# Designing a minibinder for a DUF7674 family protein from Enterobacterales

Target sequence: MKNSTTNYIRVFTEKSEYIKNAVNICLEYWSPEEAPLILLFASIGKALANQFDELSDTERELLFQHVEDGMLSNDDDLATAVATGLVESIVNASNGNDELWRRIEKKLGSESQKHAIAWRNFGQ

Starting binder: DDDDDDEVEAERIRFIESMISNLKKEIDKKEQLARSFGPDSPIYKVLMRAIEIMSRALEILEEIRDQ

Modelled complex:
């Protein structure tokens, strides 16, 4: 795994013990095989959505801006994993909870929101 | 103990089969969504790259399972 991707993930795991635990569980599940990046990022997105109401508004702004930064990354592998792993799993975790989705949607940046809405509308 | 080793191996194979099944489902969903967009659309391009990446991971898992 690239250093830039490791540094990207660290922002989440340093700010949220819940996300750190989700990442560690995913890595252990795949061990000794390397976890596919898209699936590791899906674990992050699921944890972020599940913890949403427990985060402060400042934490939400920082973490969701970090998601948007990943969507805008010049590293194609990273941007792909954010879009198709992290963002899609946020949508999946909010399925059946329209109130949660509305609150999450307001925190998603422009590129994250475009992908999330496309994924959500397709799965409905 | 031999029984413990056999049970661990059986669980590992079941996990690999579960991973294969989940990857196939995710690939299929991404393929279906990609068909809703034109090939020049940014969403189409990122979905097709994800499908390529996941298909390589799937190939590796299927090889491990078949050993």
């Amino acid at each position: 795994m690239k250093n830039s991707t490791t540094n990207y993930i660290r922002v989440f795991t340093e700010k949220s013990e819940y996300i750190k635990n989700a990442v560690n569980i995913c890595l252990e599940y795949w061990s000794p095989e390397e976890a596919p990046l898209i699936l590791l990022f899906a674990s992050i997105g699921k944890a972020l959505a599940n913890q949403f109401d427990e985060l402060s508004d400042t934490e939400r702004e920082l973490l969701f801006q970090h998601v948007e930064d990943g969507m805008l990354s010049n590293d194609d592998d990273l941007a792909t994993a954010v879009a198709t792993g992290l963002v899609e799993s946020i949508v999946n975790a909010s399925n059946g909870n329209d109130e949660l989705w509305r609150r999450i949607e307001k925190k998603l940046g422009s590129e994250s929101q475009k992908h999330a809405i496309a994924w959500r509308n397709f799965g409905q | 103990d031999d029984d413990d080793d056999d049970e661990v191996e059986a669980e590992r194979i079941r996990f690999i089969e579960s991973m294969i099944s989940n990857l196939k489902k995710e690939i299929d969903k991404k393929e279906q969504l990609a068909r809703s967009f034109g090939p020049d659309s940014p969403i189409y391009k990122v979905l097709m790259r994800a499908i390529e990446i996941m298909s390589r991971a799937l190939e590796i898992l299927e090889e491990i399972r078949d050993q």

All structures here, and all verdicts on whether a change helps or hurts binding, come from computation rather than measurement.

## Around the target's Y29, W30 and D77

Problem: Binder M19 rests against the target's Y29 and W30, V46 against its T80 and T84, and L61 against its W30. What does M19→K + V46→A + L61→A do?

Solution: The variant is predicted to boost binding and becomes the running best. K19 keeps methionine's packing while adding a hydrogen bond to the target's W30 backbone and a salt bridge with its E33. A46 only grazes the target, and A61 has no lasting contact. Lysine's long stalk and charged tip plausibly explain the gain, though the changes are not separated.

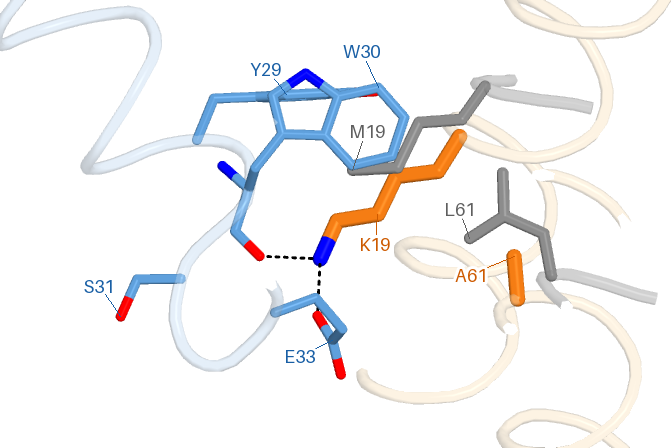
M19→K and L61→A beside target Y29, W30 and E33, with old side chains gray, new ones orange and target residues blue. In every panel, a dashed line is a polar contact in that particular model; the description keeps to bonds found in a majority of the models.

Problem: Binder F15 touches target Y29, and E26 touches target L39. Binder R49 lies against the target's D76 and T80 and forms a salt bridge with its D77. How does F15→L + E26→Y + R49→Q fare?

Solution: It is expected to be a much weaker binder. L15 loses its contact, Y26 still meets target L39, and Q49 retains only target T80. Removing a positive charge beside two aspartates is one possible cause.

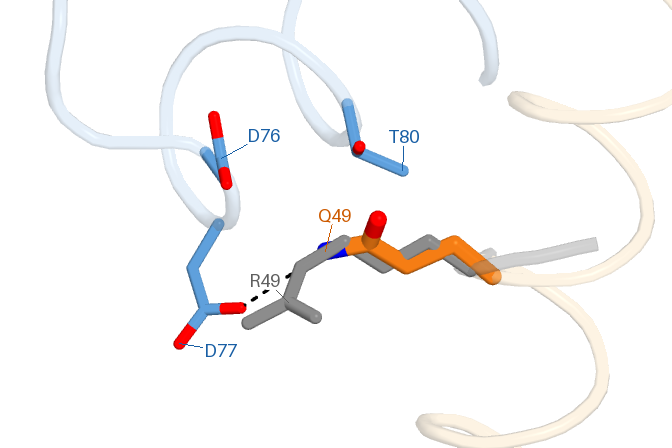
R49→Q near target D76, D77 and T80.

Problem: Binder N22 grazes target Y29, L47 grazes target T84 and E88, and R49 pairs with target D77. What follows from N22→E + L47→M + R49→H?

Solution: The modelled interaction gets far weaker. E22 has no stable contact, M47 touches only lightly, and H49 trades the salt bridge for a hydrogen bond. The binder also shifts, costing K19 its backbone hydrogen bond, so the damage may extend well beyond the changed positions.

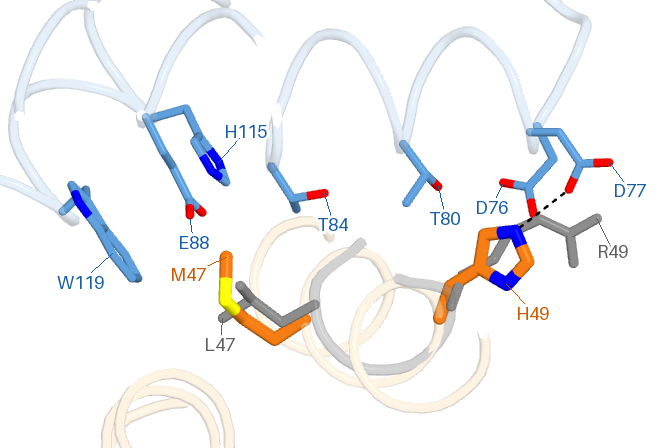
R49→H and L47→M with target D77, T80, T84 and E88.

Problem: Binder F15, R49 and I64 meet the target's Y29, D77 and E33, respectively. What about F15→L + R49→Y + I64→L?

Solution: This combination is predicted to be harmful. Both leucines keep their partners, while Y49 lies against target D76, D77 and T80 and hydrogen-bonds to D77. The salt bridge is the evident loss, suggesting that a neutral donor may not replace a charge here.

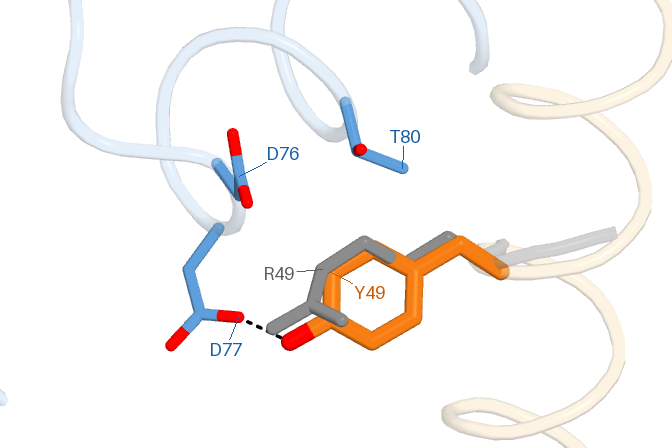
R49→Y beside target D76, D77 and T80.

Problem: Binder L33 sits against target W119 and F122, L47 brushes target T84 and E88, and R49 pairs with target D77. How does L33→I + L47→G + R49→V compare?

Solution: The changes are predicted to diminish binding. I33 loses target F122, G47 only brushes target T84, and V49 keeps just target T80. Lost contacts could be responsible, as could glycine's tendency to loosen a helix.

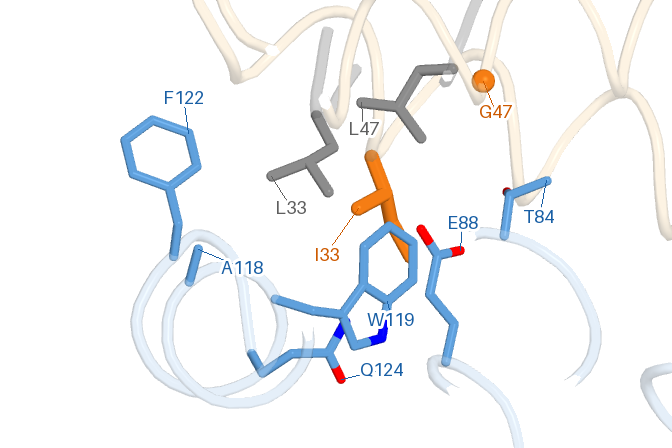
L33→I and L47→G with target T84, E88, W119 and F122.

## The central helix faces

Problem: Binder K29, in helix 1, lightly touches the target's W119 and F122. What is the effect of K29→R?

Solution: It is predicted to be harmless but brings no gain, so K29 stays. Arginine also reaches target N92, yet all its contacts are faint. Either long, positive side chain seems acceptable here.

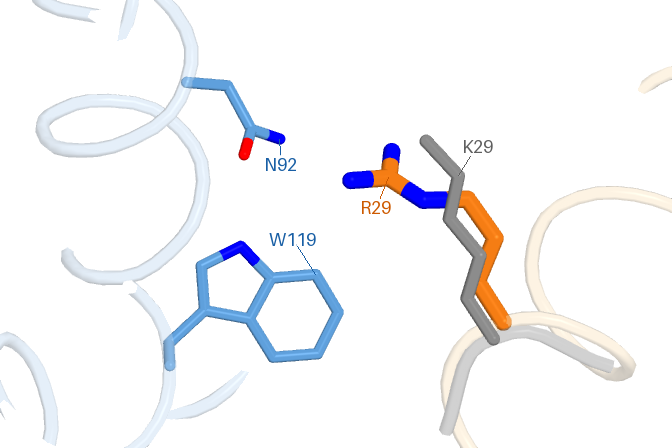
K29→R near target N92 and W119.

Problem: Binder K19 engages target Y29, W30 and E33, L23 rests on target W30 and P36, and L33 meets target W119 and F122. What happens with K19→I + L23→A + L33→R?

Solution: A far weaker binder is expected. No reliable bound arrangement emerges, so new contacts cannot be read. Isoleucine cannot make lysine's polar bonds, alanine offers less nonpolar surface, and arginine brings bulk and charge; any of these could contribute.

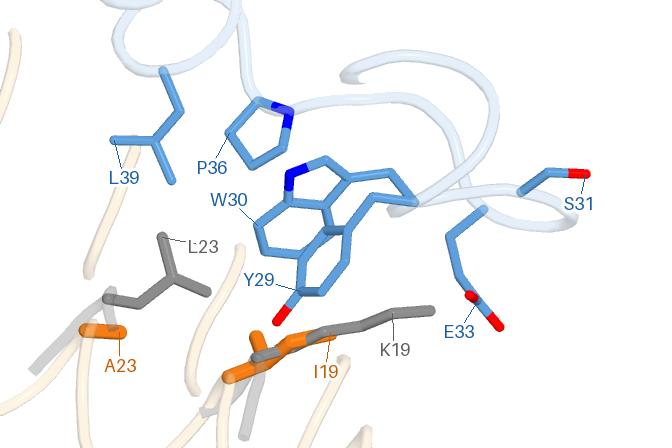
K19→I and L23→A laid onto the running best's pose, near target W30, E33 and P36.

Problem: Binder M54, in helix 2, lies against target I38. What does M54→L do?

Solution: The modelled interaction gets stronger, and L54 joins the running best. Its partner is still target I38, so the contacts alone do not explain the gain. Leucine is less flexible than methionine and may fit this nonpolar spot at a lower cost in lost motion.

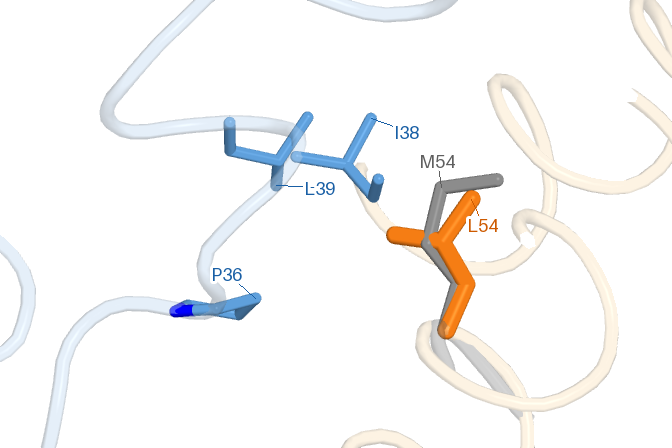
M54→L beside target P36, I38 and L39.

Problem: Binder E26 touches target L39 but lies near the target's similarly charged E88. Binder K29 grazes target W119 and F122, and I43 grazes target K114, H115 and A118. How does E26→L + K29→L + I43→Q fare?

Solution: It is predicted to diminish binding sharply. L26 keeps target L39 and removes the charge conflict, L29 loses contact, and Q43 only brushes target H115. These modest differences do not readily explain so large a drop.

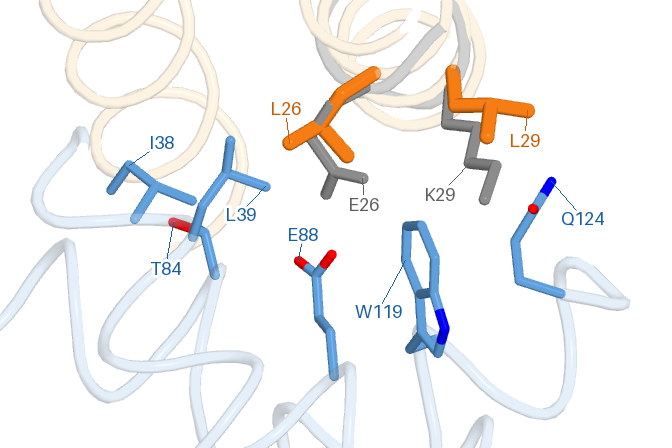
E26→L and K29→L with target L39, E88 and W119.

Problem: Binder A46, in helix 2, makes slight contact with target T80 and T84. What about A46→S?

Solution: Predicted binding is essentially unchanged, and A46 is retained. Serine skims the same threonines without forming a hydrogen bond, so its hydroxyl apparently adds little.

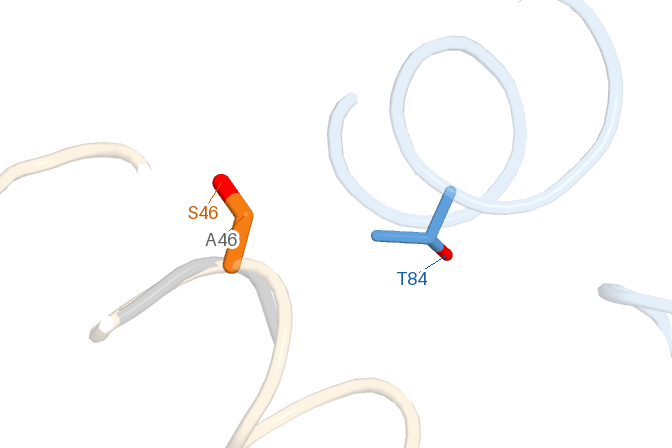
A46→S near target T84.

Problem: Binder E26 rests on target L39, close to target E88. What follows from E26→D alone?

Solution: The variant is expected to be a weaker binder. Aspartate, one carbon shorter, loses target L39 while remaining near E88, and binder L23 loses target P36. It probably keeps the electrostatic cost while giving up useful packing.

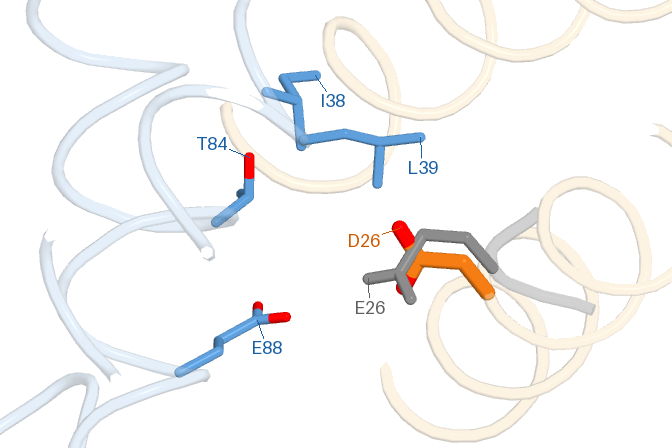
E26→D with target I38, L39 and E88.

## Along the binder's first helix

Problem: Binder F15 lies against the ring of target Y29. What does F15→K do?

Solution: The change is predicted to be harmless, and F15 stays for lack of a gain. Lysine leaves Y29 and just brushes target S31. The aromatic contact therefore looks dispensable, making F15→L a less likely cause of the earlier losses.

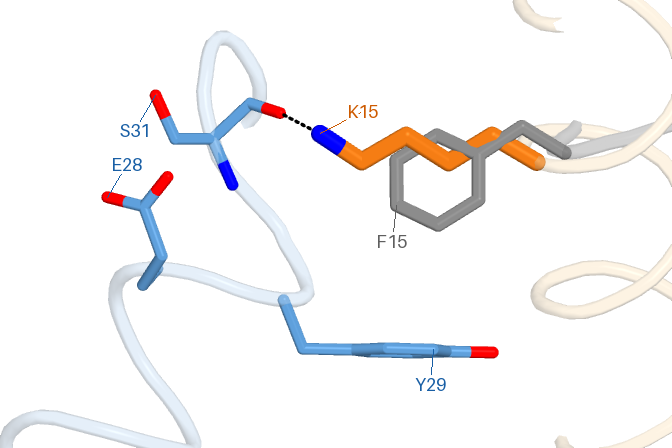
F15→K near target Y29 and S31.

Problem: Binder K30 lies against target T84, hydrogen-bonds to its backbone and forms a salt bridge with target E88. Binder I43 grazes target K114, H115 and A118, and I64 touches target E33. How does K30→E + I43→D + I64→L compare?

Solution: The modelled interaction gets much weaker, with no dependable placement of the binder. Reversing the charge at position 30 would turn attraction to target E88 into repulsion. That is a likely cause, though the other changes may share the blame.

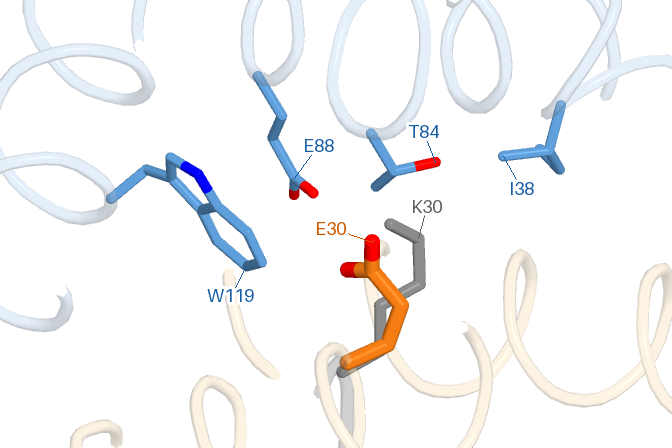
K30→E laid onto the running best's pose, near target T84 and E88.

Problem: Binder L23 nestles against target W30 and P36. What is the effect of L23→F?

Solution: It is predicted to be very harmful. Phenylalanine keeps both partners and adds target L39, but binder K19 loses its backbone hydrogen bond, E26 loses target L39, and A50 loses target I38. The larger ring probably pushes its neighbors out of position.

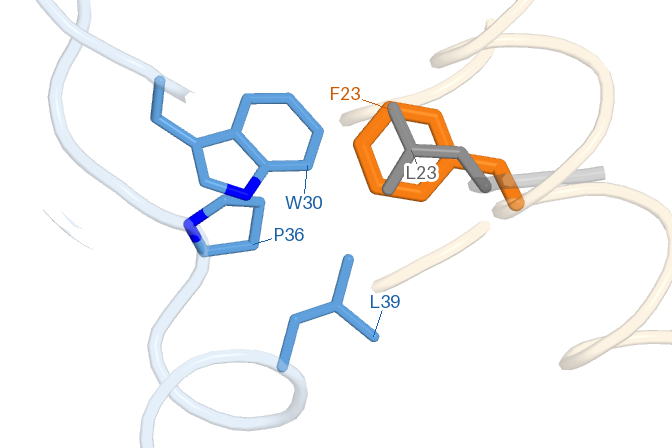
L23→F among target W30, P36 and L39.

Problem: Binder L33 rests against the rings of target W119 and F122. What happens with L33→A?

Solution: This is predicted to be helpful, and A33 enters the running best. Alanine still meets both rings, and binder I43 now settles against target H115 and A118, although A50 loses target I38. A smaller side chain may let this end of the binder sit closer.

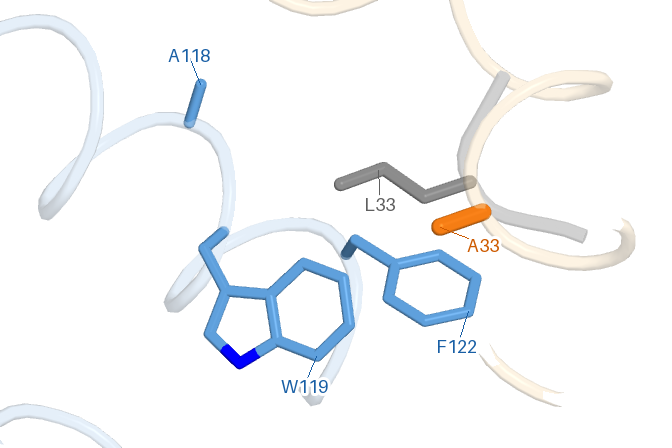
L33→A beside target A118, W119 and F122.

Problem: Binder I16 has no consistent contact with the target. What does I16→L do?

Solution: Predicted binding stays about level, so I16 is kept. Leucine brushes target E33 while binder F15 loses target Y29, again suggesting that this edge contributes little.

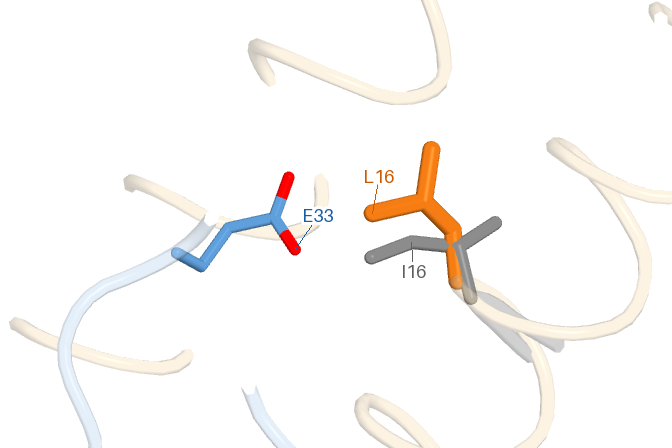
I16→L near target E33.

## What the target wants

The best design overall carries M19→K + L33→A + V46→A + M54→L + L61→A. It is expected to be a much stronger binder than the starting design, and its interface is modelled with confidence.

Final binder: DDDDDDEVEAERIRFIESKISNLKKEIDKKEQAARSFGPDSPIYKALMRAIEILSRALEIAEEIRDQ

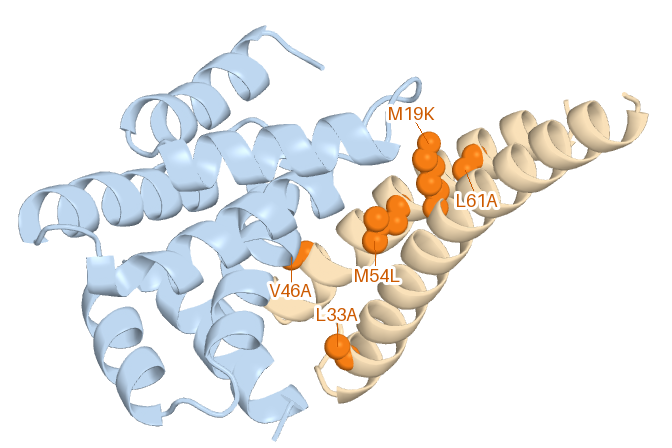
The final complex, with the target pale blue, the binder pale orange and side chains that differ from the start as orange spheres.

The predictions favor a nonpolar center with well-fitted side chains: leucine at binder position 23 against target W30 and P36, leucine at 54 against target I38, and alanine at 33 against target W119 and F122. At 26, glutamate's reach to target L39 is preferred over aspartate.

They also appear to favor positive charges facing the target's acids, with binder K19 at target E33 and K30 at target E88, each also bonding to target backbone. Both were only ever changed in combination. The case for binder R49 is less certain: every variant replacing it is predicted to be weaker, but all carry other changes, and the final model shows it against target T80 without the D77 salt bridge.

Binder positions 15, 16, 29 and 46 tolerate the single changes tried. The predictions argue against an aromatic ring at 23, a shorter acid at 26 and, more tentatively, removing or reversing the positive charges at 19, 30 and 49.